The target is a VapC family toxin from a type II toxin-antitoxin system of an Acidobacteriota bacterium, possibly one domain of the full protein: MQETLLDTDTISLFLRSQPSVMTEAGNYLKFYQGFTFSIISRFEVLRGLKIKNAQIQIAKFERISSISRVLNLNDAIILRASDIYADLYKHGQIIGDADILIAATALENNLPIITNNEKHFNRISGLQILNWNK

The starting binder is a nanobody of 116 residues: EVQLVESGGGLVQAGGSLRLSCAASGSISSLDMLGWYRQAPGKQRVVVASILGDDITSYSNSVKGRFTISRDNAKNTVYLQMNSLKPEDTAVYYCWLMTVTLRSYWGQGTQVTVSS

Structure prediction before any mutation:
């Protein structure tokens, strides 16, 4: 089974035990000790949990993060993200900065992305998209 | 290592109720996710309900409103109250625990059969 980058919405669905996401995550975790996700997704999950003062969920997500591959930004990712932004701008198809950075992280690491927001990520050339919530 | 033992399964008529219990041996953290999966004949095992901490619950759409998960930390036990049972609820029900290190533990399963 191929390593995949989980986008923010998929991590959130996992934390809420969404049935299809739990089934697919269970299959994935037979081959991997933890998940792979962007430092941007780590930020987005944490900010959402902190807004709700969800202390138990914060603690659980910190433990999950500690055993997962949390992919940092680097200059190659920034250069690719800026190219993606410019292309989307020229075609009137802008998506949020976080999604662009997450997609650039996937592309630079040669990883498919797992997302329930396929419409946004389909705009980005060369990105392989999978969905655990189908 | 955690061992999970289910009880409370059986045969019930449609519209009836059952309460499943799962006793856990060993240490369970409040950060561990507990829940119930079910497997109908010829189908894959799927999550039915889960609980994190005391009250962070999730349910599959097919059981929402009819099933209630709860836990008793003093007894290391998780419960599934199943009301308004339907023939399509017929399955082996498995108690499930996922640790914060994403390791899953499973009970032996208990049969629930709902007759029309």

The site on the target is mostly helical. One stretch supplies F14, L15, R16, P19, M22, T23, G26, L29 and K30, and another supplies I56, Q57, A59, K60, R63, I64 and I67. S17, Q33, G34 and F35 lie in loops. Numbering runs sequentially along each chain and follows no antibody scheme.

Every structure and outcome here is a computer prediction, and none has been measured. Each trial makes one or two swaps in the incumbent, the best design so far, and is compared with it.

## Trial 1: positions 52 and 56

Two CDR2 swaps, L to R at position 52 and I to T at position 56, are together predicted to destabilize the complex severely. In the starting design, binder L52 rests against target I56, Q57 and K60, and binder I56 leans on Q57. The variant has no reliable binding pose, so its contacts are unknown. Replacing two hydrophobic side chains with polar ones may undo this packing, but the trial cannot apportion the loss. The starting design remains the incumbent.

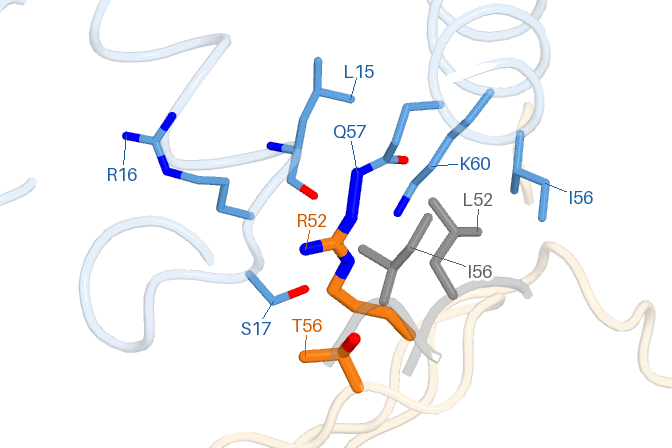
L to R at position 52 and I to T at position 56 near target L15, R16, S17, I56, Q57 and K60, with old side chains gray, new ones orange and target residues blue. Each close-up shows one of several predicted models, with close polar atoms joined by dashes; the discussion ignores those that don't recur across predictions.

## Trial 2: positions 33 and 104

M to F at position 33, in CDR1, comes with S to Q at position 104, in CDR3. The calculation favors the pair. Binder M33 packs only against target K60, whereas F33 reaches F14, L15, S17 and M22 as well. Binder S104 has no steady partner, while the longer Q104 hydrogen bonds to the backbone of target G26.

Elsewhere, binder S58 moves its hydrogen bond from the backbone of target R16 to that of S17, and binder M98 picks up target M22. A broad ring filling a largely nonpolar space and an amide reaching the backbone are both plausible gains, and neither can take sole credit. Both swaps enter the incumbent.

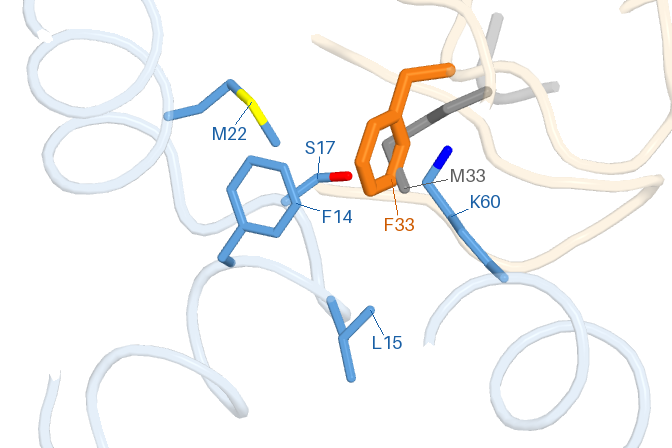
M to F at position 33, with target F14, L15, S17, M22 and K60.

## Trial 3: positions 58 and 96

S to G at position 58 in CDR2, combined with W to R at position 96 in CDR3, is expected to hurt badly. In the incumbent, binder S58 touches target S17 and hydrogen bonds to its backbone, while binder W96 lies against target M22. One swap removes a hydroxyl and the other puts a charge beside a methionine. The variant cannot be placed with confidence, and this trial alone does not tell the two effects apart. The pair is dropped.

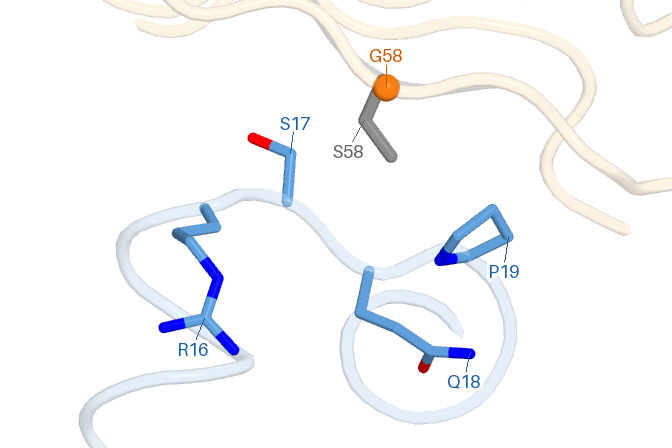
S to G at position 58, laid onto the incumbent's pose near target R16, S17, Q18 and P19.

## Trial 4: positions 31 and 33

The calculation strongly disfavors two CDR1 swaps made together, L to Y at position 31 and F to K at position 33. Binder L31 ordinarily sits against target I56, A59 and K60, with a backbone hydrogen bond to K60, and binder F33 spans the space between target F14 and K60. No dependable pose emerges for the variant. Tyrosine may be too bulky, or lysine may bring an unwelcome charge close to K60. Neither is kept.

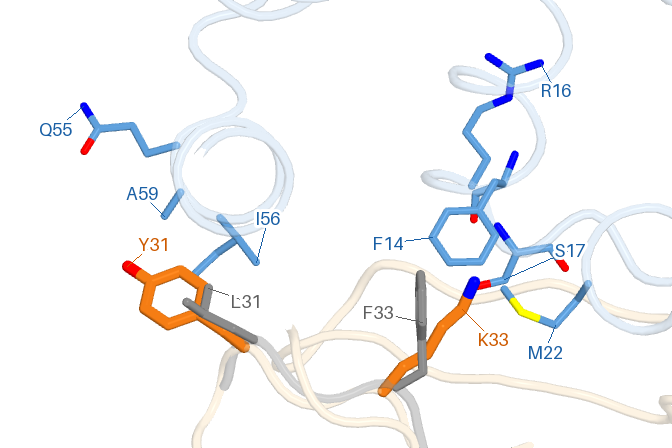
L to Y at position 31 and F to K at position 33, laid onto the incumbent's pose with target F14, R16, S17, M22, Q55, I56 and A59.

## Trial 5: position 58

On its own, S to G at position 58 is predicted to stabilize the complex. The serine's hydrogen bond to target S17 goes, and G58 only grazes target R16, S17 and P19. Binder I56, however, now packs against R16 and makes a backbone hydrogen bond to S17, and framework residue V46 meets target T23. Binder S50 loses its bond to S17, F33 loses target L15, and M98 loses target M22.

Glycine's small size and flexibility may let CDR2 settle more comfortably. The result also points to W to R at position 96 as the likely source of harm in trial 3. G58 joins the incumbent.

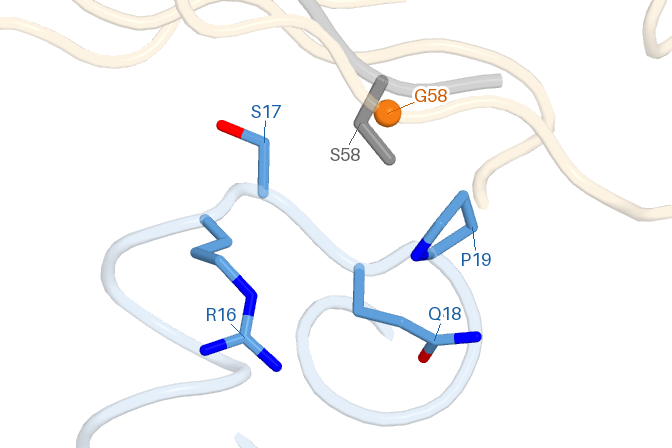
S to G at position 58, with target R16, S17, Q18 and P19.

## Trial 6: position 100

V to A at position 100, in CDR3, leaves the prediction essentially unchanged. Alanine packs against target R63 as valine does, although binder L31 loses touch with target I56. The valine's extra methyl groups appear to contribute little. The incumbent keeps V100.

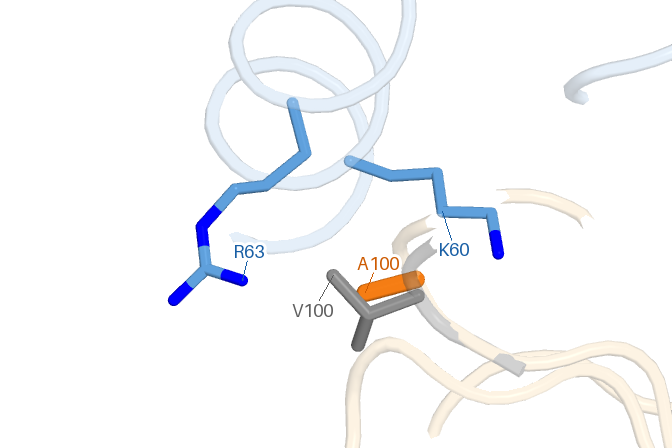
V to A at position 100, beside target K60 and R63.

## Trial 7: position 52

L to M at position 52 is expected neither to help nor to hurt. Methionine takes over the leucine's packing against target I56 and K60, and binder S50 gains a hydrogen bond to the backbone of target S17. Two hydrophobic side chains of similar size seem interchangeable here, and the added bond brings no evident advantage. L52 stays.

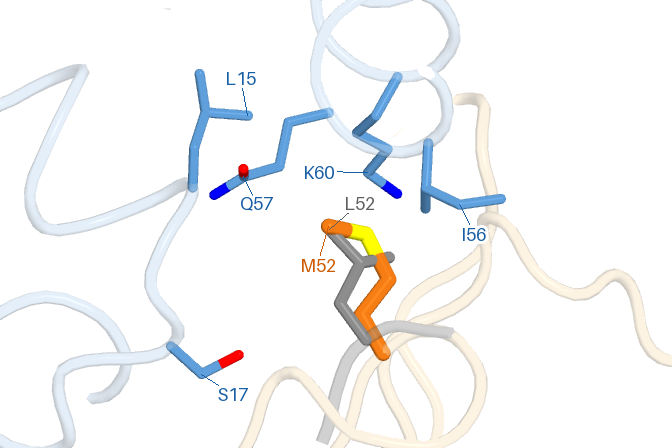
L to M at position 52, among target L15, S17, I56, Q57 and K60.

## Trial 8: positions 50 and 56

With S to R at position 50 and I to P at position 56, both in CDR2, the predicted complex is greatly destabilized. In the incumbent, binder S50 only brushes target S17 and M22. Binder I56 packs against target R16, I56 and Q57, and its backbone bonds to S17.

The variant yields no trustworthy pose. Arginine may not fit in the serine's place, while proline restricts the loop and lacks a backbone NH to donate. Either could be responsible, and both are discarded.

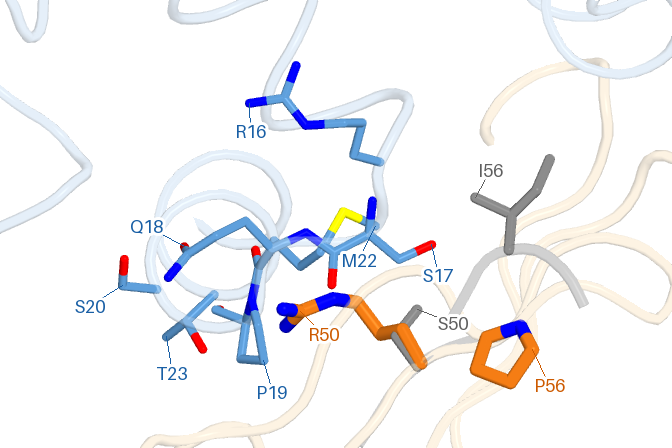
S to R at position 50 and I to P at position 56, laid onto the incumbent's pose along target R16 to T23.

## Trial 9: positions 99 and 100

The calculation is indifferent to T to E at position 99 paired with V to E at position 100, both in CDR3. Binder E99 keeps the threonine's hydrogen bond to target K60, which uses the binder's backbone and so can survive a change of side chain. Binder E100 gives up packing on target R63 and just skims K60, R63 and I67, while binder L31 loses target I56.

Acidic residues might seem a natural match for this basic patch, yet no steady salt bridge appears. The incumbent is unchanged.

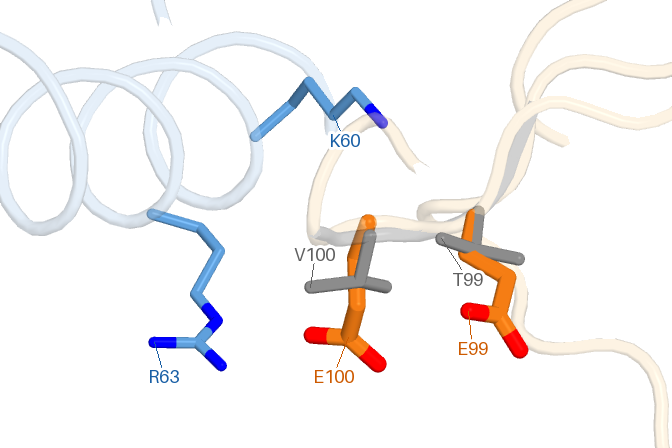
T to E at position 99 and V to E at position 100, near target K60 and R63.

## Trial 10: position 33

A single swap, F to R at position 33, is strongly disfavored by the calculation. The arginine hydrogen bonds to target S17 and the backbone of F14, and still touches M22. However, the ring's packing against target F14, S17 and K60 is gone, and binder L31 no longer packs on K60.

New hydrogen bonds apparently cannot pay for lost packing and a positive charge near K60. This reading also fits the lysine variant of trial 4. F33 is retained.

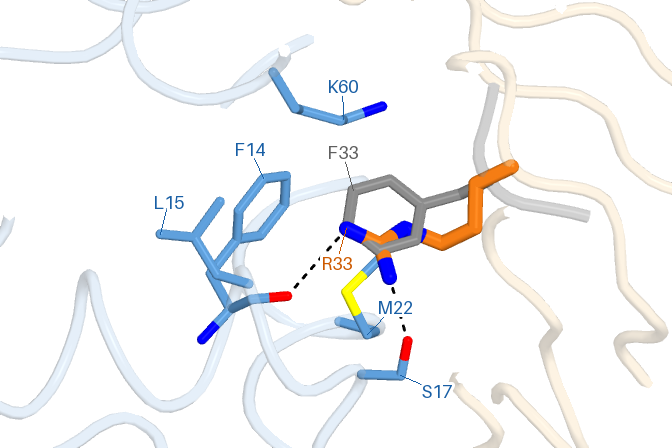
F to R at position 33, with target F14, L15, S17, M22 and K60.

## Trial 11: position 101

T to N at position 101, in CDR3, makes no appreciable difference to the prediction. The threonine has only glancing contact with target Q33, R63 and I67, and the asparagine has equally light contact with Q33 and I67. Exchanging small polar residues at the rim probably leaves the important packing alone. The swap is not carried forward.

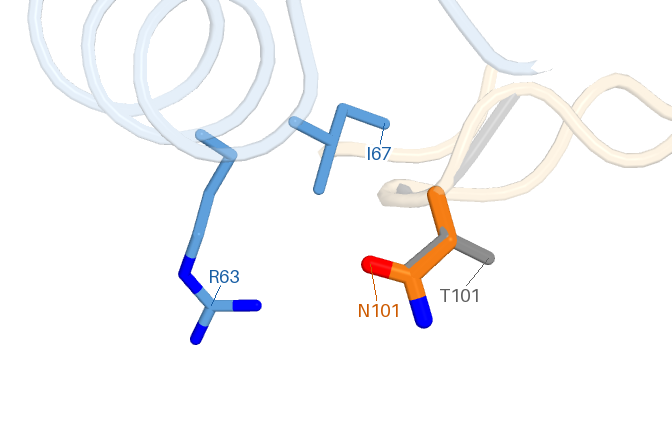
T to N at position 101, near target R63 and I67.

## Trial 12: position 52

Made alone, L to R at position 52 is expected to hurt considerably. The arginine leaves target I56 and K60, lies against R16, S17 and Q57, and hydrogen bonds to the backbone of L15. Binder I56 loses its hold on target R16 and S17, and binder L31 loses target A59. New contacts from binder F33, S50 and V100 do not compensate.

Since methionine is tolerated, the likely problem is a long, charged side chain that abandons the hydrophobic contact and sits beside another arginine. This swap could also account for trial 1, though the background differs. The incumbent keeps L52.

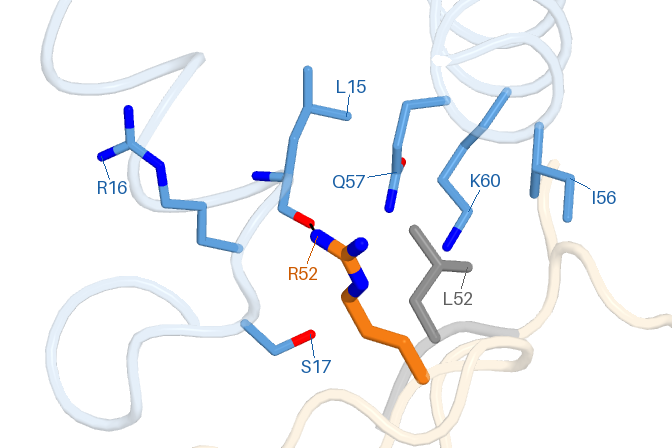
L to R at position 52, among target L15, R16, S17, I56, Q57 and K60.

## Trial 13: position 31

A large destabilization is predicted for L to K at position 31. The leucine nestles against target I56, A59 and K60, whereas the lysine variant has no convincing pose. A positive charge plausibly suits neither these nonpolar contacts nor the nearby target K60 and R63. L31 remains.

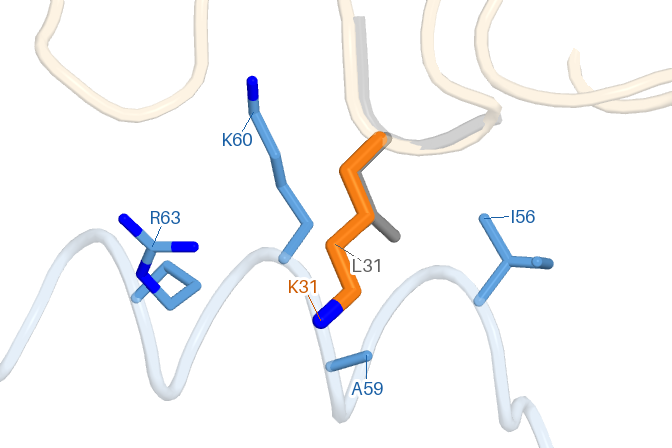
L to K at position 31, laid onto the incumbent's pose with target I56, A59, K60 and R63.

## Trial 14: position 59

Y to R at position 59, in CDR2, is heavily disfavored by the calculation. Both side chains make only faint contact with target P19, so local contacts do not explain the result. Farther away, binder L31 loses packing on target K60, F33 on S17, and V46 on T23. Binder F33 regains target L15, and S50 bonds to S17 again. The effect may be indirect, through a shift in how the nanobody sits. The swap is set aside.

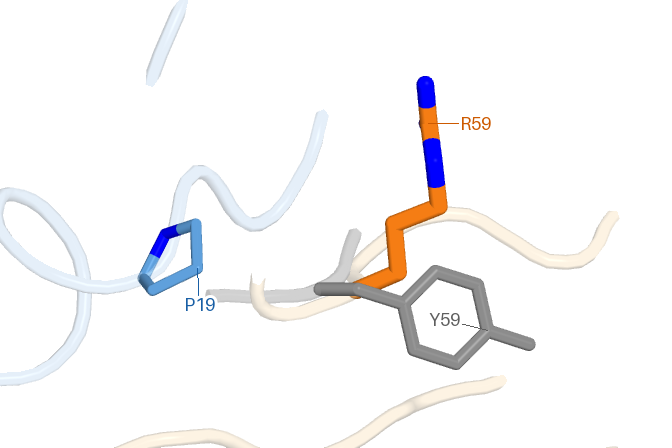
Y to R at position 59, beside target P19.

## Trial 15: position 59

For Y to I at position 59, predicted stability stays about level. Isoleucine grazes target P19 just as tyrosine does. The aromatic ring therefore seems dispensable, and the penalty in trial 14 more likely reflects arginine's charge or length. The incumbent keeps Y59.

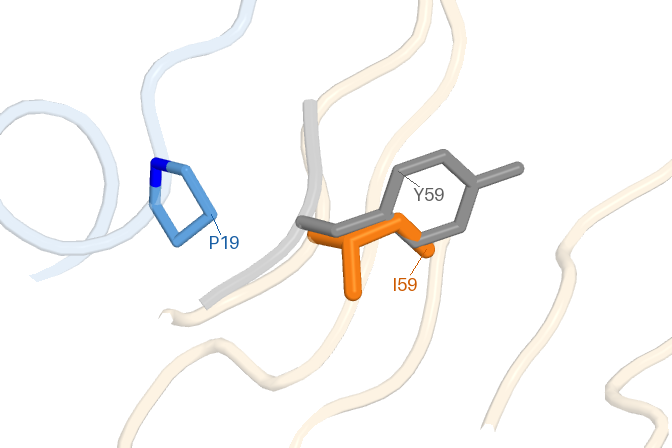
Y to I at position 59, beside target P19.

## The resulting design

The best design overall comes from trial 5 and carries M to F at position 33, S to G at position 58 and S to Q at position 104. The calculation favors it over the start by a wide margin and models its interface with confidence.

Its sequence is: EVQLVESGGGLVQAGGSLRLSCAASGSISSLDFLGWYRQAPGKQRVVVASILGDDITGYSNSVKGRFTISRDNAKNTVYLQMNSLKPEDTAVYYCWLMTVTLRQYWGQGTQVTVSS

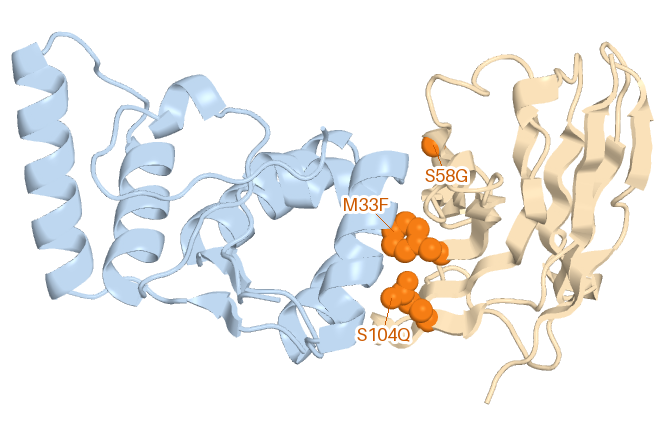
The whole final complex, with the target pale blue, the binder pale orange and the side chains that differ from the start as orange spheres.

## What this target wants

The predictions favor hydrophobic side chains at the heart of the interface: leucine at binder position 31 against target I56, A59 and K60, phenylalanine at 33 between target F14, M22 and K60, and leucine or methionine at 52. Binder W96 on target M22 also appears important. Binder V46, V47, M98 and L102 complete the modelled packing, with L102 against target F14, L29, F35, I64 and I67, though none of the four is tested.

In CDR2, glycine is favored over serine at binder position 58, perhaps because it lets binder I56 settle against target R16 and S17. Glutamine at binder position 104 reaches the backbone of target G26, but its benefit is not separated from that of F33. Binder positions 99 to 101 accept the swaps tried without predicted gain.

Above all, the predictions argue against added positive charge facing a site that already holds R16, K60 and R63. Single swaps show this at binder positions 31, 33, 52 and 59, and position 96 probably follows suit. Added negative charge at 99 and 100 earns nothing, and hydrogen bonds gained at the expense of hydrophobic packing are predicted to be a poor trade.